Designing a minibinder against a haloacid dehalogenase-like hydrolase

The target is a haloacid dehalogenase-like hydrolase from Bacteroidales, or possibly one domain of it.

Target sequence: MHGGATLALAETVAGLGSMILCNPDEFVVGMQVSGNHISSAHEGDTVRAVGTIIHKGRSSHIWNVDVFTSTDKLVSSVRVVNSILKKR

Starting binder: QSLQEAARRFLESFGEDNGKPLRIVPGSEVKVRMDGDVLVVEYVAVDEDGDELPVVLEIILDPNANQ

All structures and changes in binding described here are predictions, not measurements.

The first mutant makes the replacement Asp49Arg in the starting binder, our reference until something beats it. Asp49 sits in a loop and has no stable contact with the target. The charge reversal is predicted to be neutral. Arginine finds no partner either, which probably explains the indifference, and Asp49 stays.

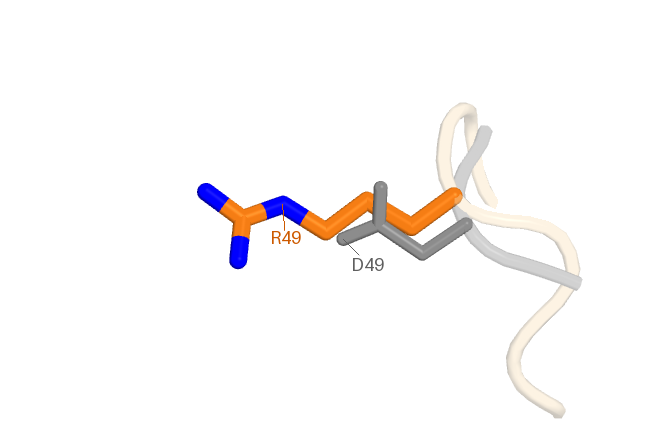
Asp49Arg, with the old side chain in gray and the new in orange; target residues, blue in close-ups, are too distant to appear here. Throughout, dashed lines are the polar contacts of just the one model drawn; the text follows the consensus of the predictions, so the two can differ.

Val55Ile/Val56Ile enlarges two neighbors in the binder's fourth strand. Val55 touches the target's Leu9 and Val47, while Val56 lies against Arg48 and forms backbone hydrogen bonds with Val47 and Ala49. Predicted affinity is essentially unchanged, so neither is kept. Ile55 loses touch with Val47, and Ile56 adds the target's Thr46. The backbone pairing survives, plausibly because both amino acids are beta-branched and suit a strand.

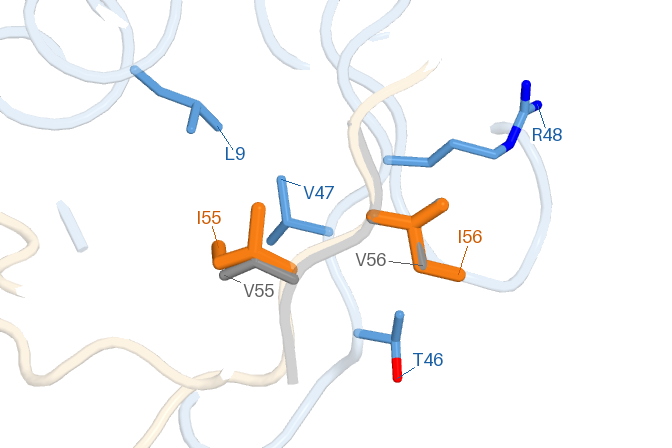
Val55Ile/Val56Ile with the target's Leu9, Thr46, Val47 and Arg48.

Lys20Leu/Val56Ile pairs the same replacement at position 56 with one in a binder loop, where Lys20 only grazes the target's Ala8 and Glu11. This mutant performs about like the reference in silico and is set aside. Leu20 settles against Ala8 and Ile56 again reaches Thr46, but these small additions seem to count for little here.

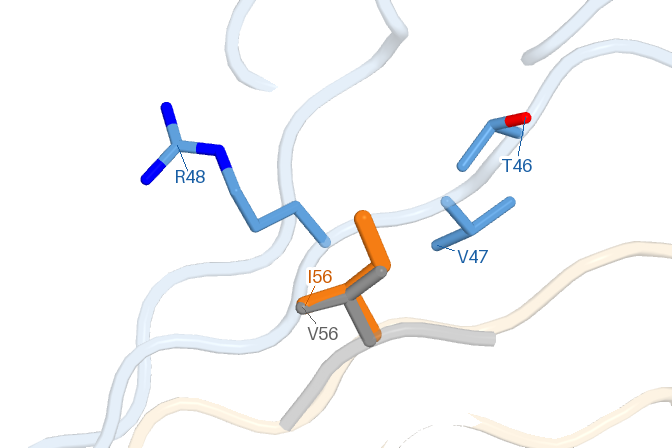
Val56Ile beside the target's Thr46, Val47 and Arg48.

In Leu22Val/Asn66Thr, the leucine belongs to the binder's first strand and touches the target's Ala5, while the asparagine, in the tail, brushes Thr52 and Ile53. The modelled interface is no better or worse, and the reference stands. Val22 still meets Ala5, and Thr66 gives up only marginal contacts, so apparently little of value is lost.

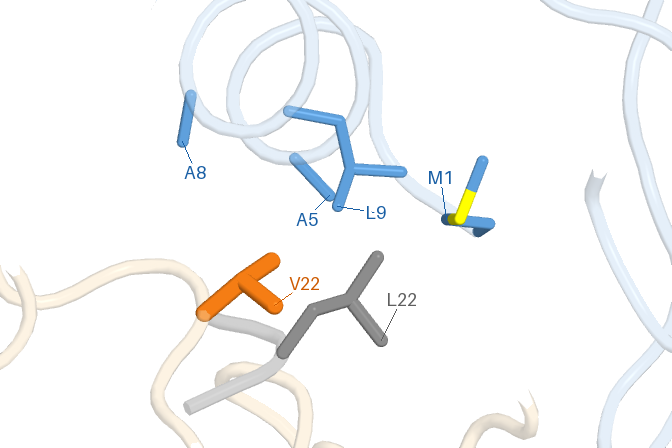
Leu22Val among the target's Met1, Ala5, Ala8 and Leu9.

Next comes Phe10Glu/Leu61Glu. Phe10, on the binder's first helix, lies across the target's helical residues Thr12, Gly15, Leu16 and Met19. Leu61, just past the fourth strand, touches the target's Leu21. Predicted affinity decreases, and the mutant is dropped. Glu10 retains only Leu16 and Met19, Glu61 still meets Leu21, and the binder's Ile59 loses the target's Val13. Pressing charges onto a largely nonpolar surface probably costs them their water with little in return, though the blame cannot be divided between the two.

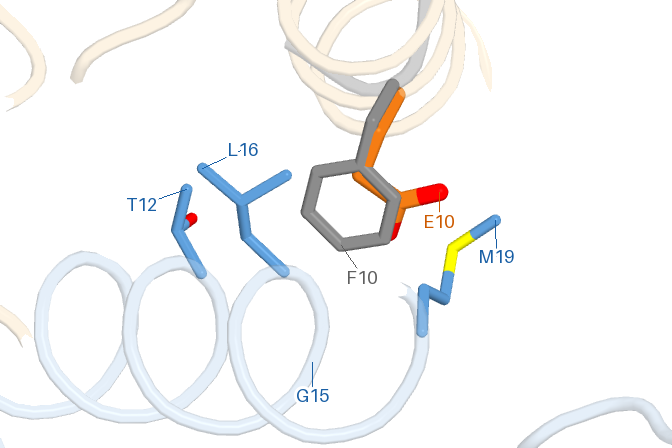
Phe10Glu facing the target's Thr12, Gly15, Leu16 and Met19.

Glu48Asp/Val56Ile shortens a binder loop residue that hydrogen-bonds to the target's His2, and again enlarges the valine beside Arg48. The pair is predicted to be neutral and is not retained. Asp48 loses the hydrogen bond, while Ile56 adds Thr46 as before. The link to His2 may be worth little, as is common for polar contacts that compete with water.

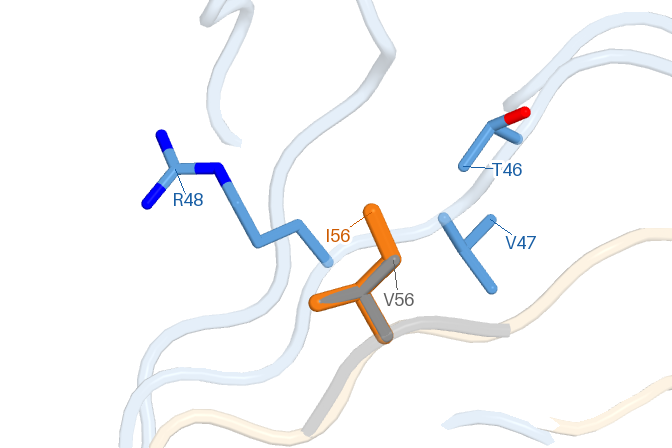
Val56Ile and the target strand at Thr46, Val47 and Arg48.

Leu53Tyr/Ile60Gln alters both ends of the fourth strand. Leu53 touches the target's Val47, and Ile60 pairs through its backbone with Gly51. This mutant outperforms the reference in silico and takes its place. Tyr53 now lies against the target's Met1 and Glu43. Gln60 keeps the bond to Gly51, adds a backbone hydrogen bond to the target's Ile53 and touches Thr52. Longer strand pairing and a broad ring at the other end could both help, but neither replacement is tested alone.

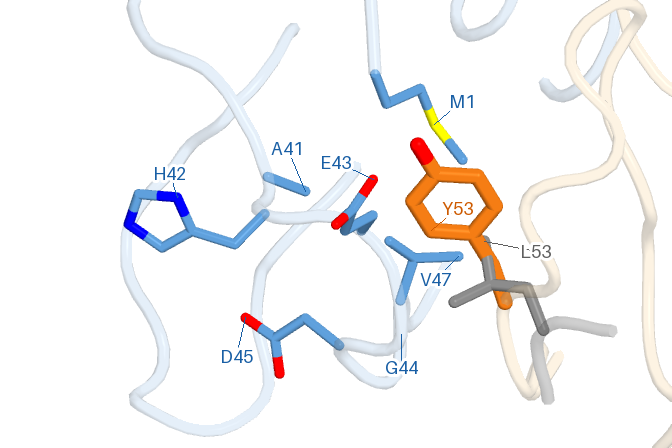
Leu53Tyr with the target's Met1, Val47 and the loop from Ala41 to Asp45.

On this new reference, Glu52Arg reverses the charge of a fourth-strand residue whose backbone hydrogen-bonds to the target's Gly44. Predicted affinity holds steady, and Glu52 stays. Arginine makes the same bond, which suggests that the main chain does the work here.

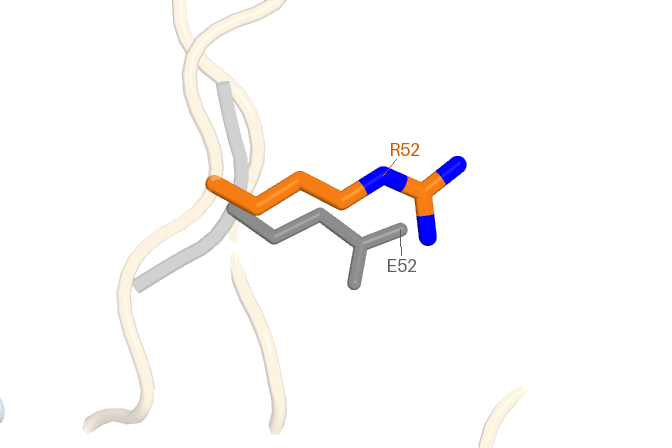
Glu52Arg, with no target residue near enough to be drawn.

Val41Gly/Asn66Val changes two lightly engaged binder residues: Val41 in the third strand skims the target's Leu16, and Asn66 skims Thr52. The computed result is a tie, leaving the reference in place. Neither new residue holds a contact, and the binder's Ala7 and Leu57 lose touch with the target's Leu16 and Val13, respectively. The contacts do not explain why those losses go unpunished.

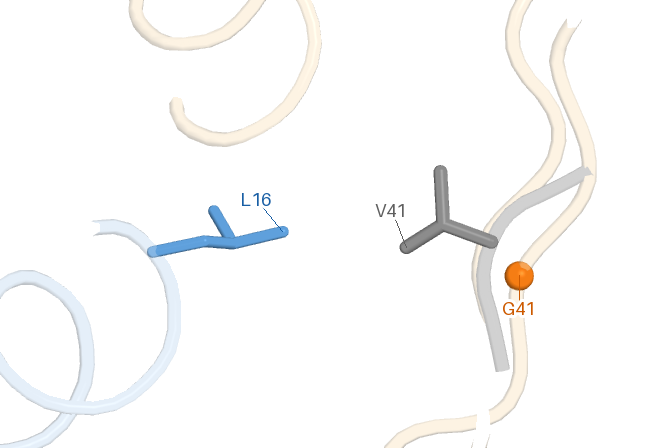
Val41Gly near the target's Leu16.

Ala6Arg puts a long, charged side chain on the first helix, where alanine only just reaches the target's Met19. The replacement is predicted to be beneficial and joins the reference. Arg6 makes merely glancing contact with Met19 and Ile20, while the target's Val47 trades the binder's Val55 for Tyr53. Arginine's hydrocarbon stem might cover the edge of the nonpolar patch, but the contacts offer no clear explanation.

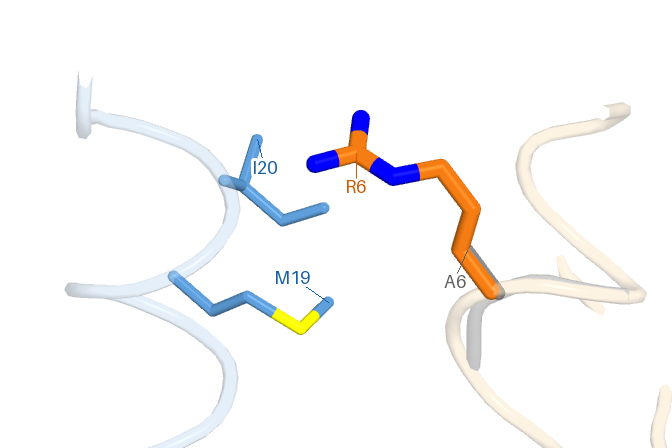
Ala6Arg beside the target's Met19 and Ile20.

Asp49Arg now returns, in a reference where the loop aspartate faintly touches the target's His2. The modelled interface neither improves nor deteriorates. Arg49 again has no lasting partner, so charge here seems unimportant, and the aspartate remains.

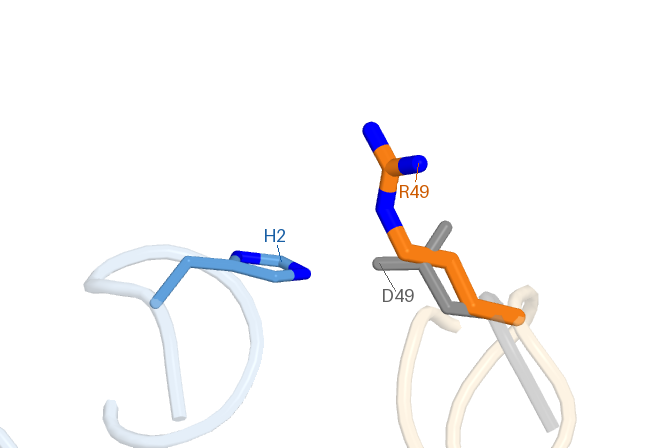
Asp49Arg near the target's His2.

Tyr53Phe/Leu57Ile makes two conservative changes in the fourth strand. In the current reference, Tyr53 hydrogen-bonds to the backbone of the target's Met1 and touches Met1, Glu43 and Val47, while Leu57 touches Val13. The mutant underperforms in silico and is discarded. Phe53 loses the hydrogen bond and exchanges Val47 for the target's Ala41 and His42. Ile57 keeps Val13, but the binder's Gln60 loses its backbone bond to the target's Ile53, and Glu58 parts from the target's Val50. A subtly displaced strand may be the cause, so the missing hydroxyl cannot be singled out.

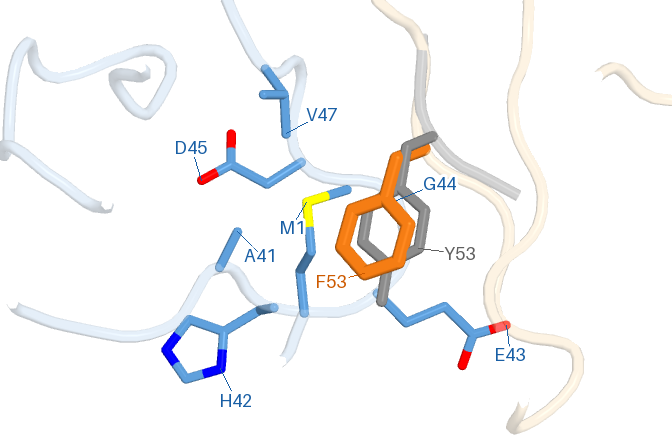
Tyr53Phe with the target's Met1, Val47 and the loop from Ala41 to Asp45.

Phe14Ser/Tyr53Trp gives position 53 a larger ring and removes one from the first helix, where Phe14 rests on the target's Glu11 and Thr12. Predicted affinity stays about level, and the reference is unchanged. Ser14 has no stable contact. Trp53 touches the same residues as Phe53 did and likewise lacks the bond to Met1, while the binder's Glu52 loses its bond to Gly44. Those bonds and Phe14 may be dispensable, or the larger ring may compensate.

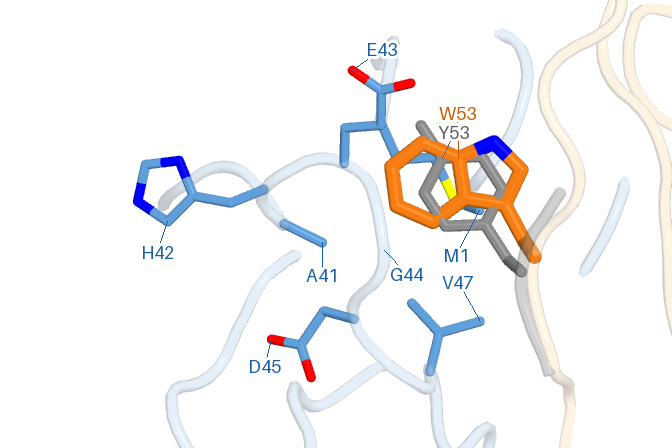
Tyr53Trp with the target's Met1, Val47 and the loop from Ala41 to Asp45.

Pro54Ala/Leu57Glu also concerns the fourth strand. Pro54 touches the target's Thr46 and pairs with the backbone of Val47, and Leu57 meets Val13. The combination is predicted to be neutral and is not carried forward. Ala54, which has the amide hydrogen that proline lacks, adds a backbone bond to the target's Asp45. Glu57 touches the target's Leu9 and Val13 and hydrogen-bonds to Thr12. These new bonds may offset the cost of placing a charge among nonpolar residues.

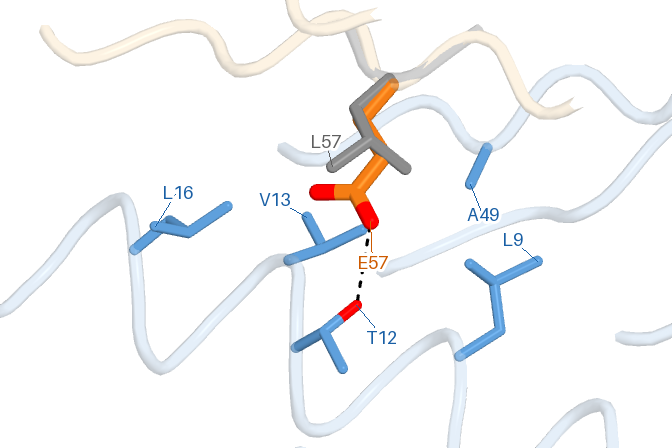
Leu57Glu among the target's Leu9, Thr12, Val13, Leu16 and Ala49.

Lys20Leu/Val56Ile is tried again, now alongside Arg6, Tyr53 and Gln60. Here Lys20 forms a salt bridge with the target's Glu11, and Val56 still lies against Arg48 and pairs with Val47 and Ala49. Predicted affinity increases, making this mutant the reference. As before, Leu20 meets the target's Ala8 and Ile56 adds Thr46. This time Arg6 also settles onto the target's Met19, and Val55 regains Val47. Since the same pair was neutral earlier, its value seems to depend on the replacements adopted in between.

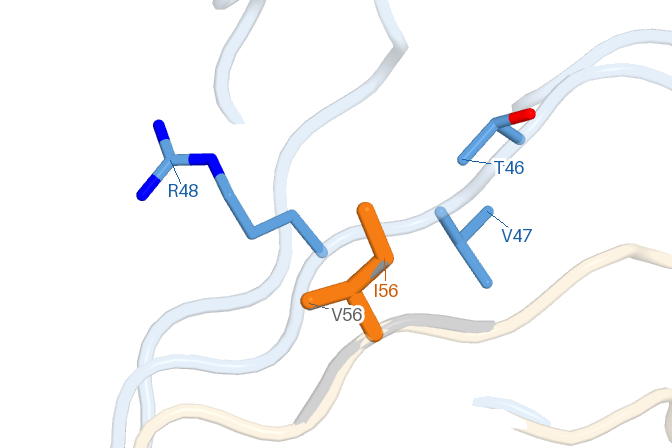
Val56Ile alongside the target's Thr46, Val47 and Arg48.

Leu39Tyr/Glu52Ala replaces a third-strand leucine that touches the target's Leu16, along with the glutamate paired with Gly44. The modelled interface deteriorates, and neither is kept. Ala52 preserves the backbone bond, but Tyr39 meets the target's Ile20 instead of Leu16. The binder's Arg6, Phe10 and Ile59 lose Met19, Thr12 and Val13, respectively. As position 52 tolerated arginine, the likelier cause is the bulky tyrosine disturbing the fit against the target helix, although it is not tested alone.

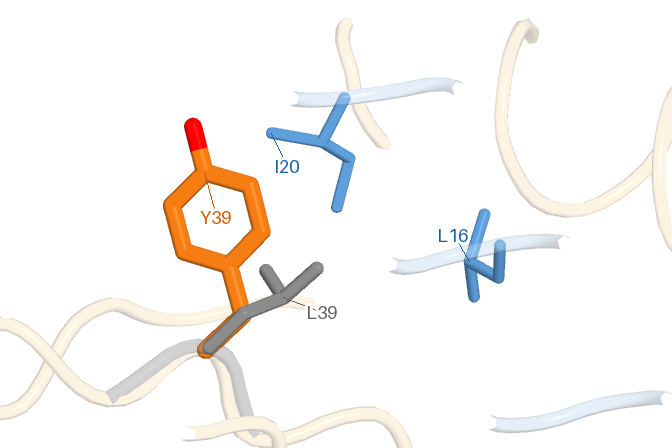
Leu39Tyr beside the target's Leu16 and Ile20.

The best design carries Ala6Arg/Lys20Leu/Leu53Tyr/Val56Ile/Ile60Gln. It outperforms the starting binder in silico by a wide margin, and its interface is predicted with confidence.

Final binder: QSLQERARRFLESFGEDNGLPLRIVPGSEVKVRMDGDVLVVEYVAVDEDGDEYPVILEIQLDPNANQ

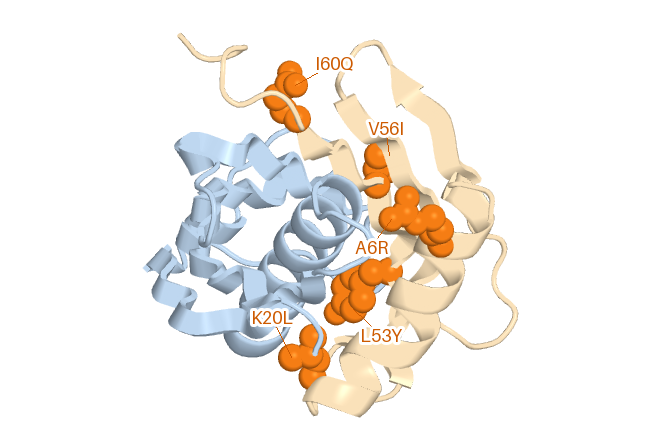
The final complex, with the target in pale blue, the binder in pale orange and side chains that differ from the start as orange spheres.

Against this target, the predictions favor a binder strand, residues 52 to 60, that pairs with the target's backbone from Gly44 to Ile53. Along it, the binder's nonpolar Val55, Leu57 and Ile59 cover the target's Val47, Val13, Leu16 and Trp63, and Glu58 forms a salt bridge with Arg48. Tyrosine at binder position 53 and glutamine at 60 are favored as a pair.

The predictions also favor nonpolar cover for the target helix from Ala5 to Leu21, supplied by the binder's Leu3, Ala7, Phe10, Leu22, Leu39 and Leu61. Arginine helps at position 6, while Leu20 with Ile56 helps only in the already improved binder. Changes tried at positions 48, 49 and 66 offer no predicted gain. The combinations to avoid are glutamates at 10 and 61, phenylalanine at 53 with isoleucine at 57, and tyrosine at 39 with alanine at 52.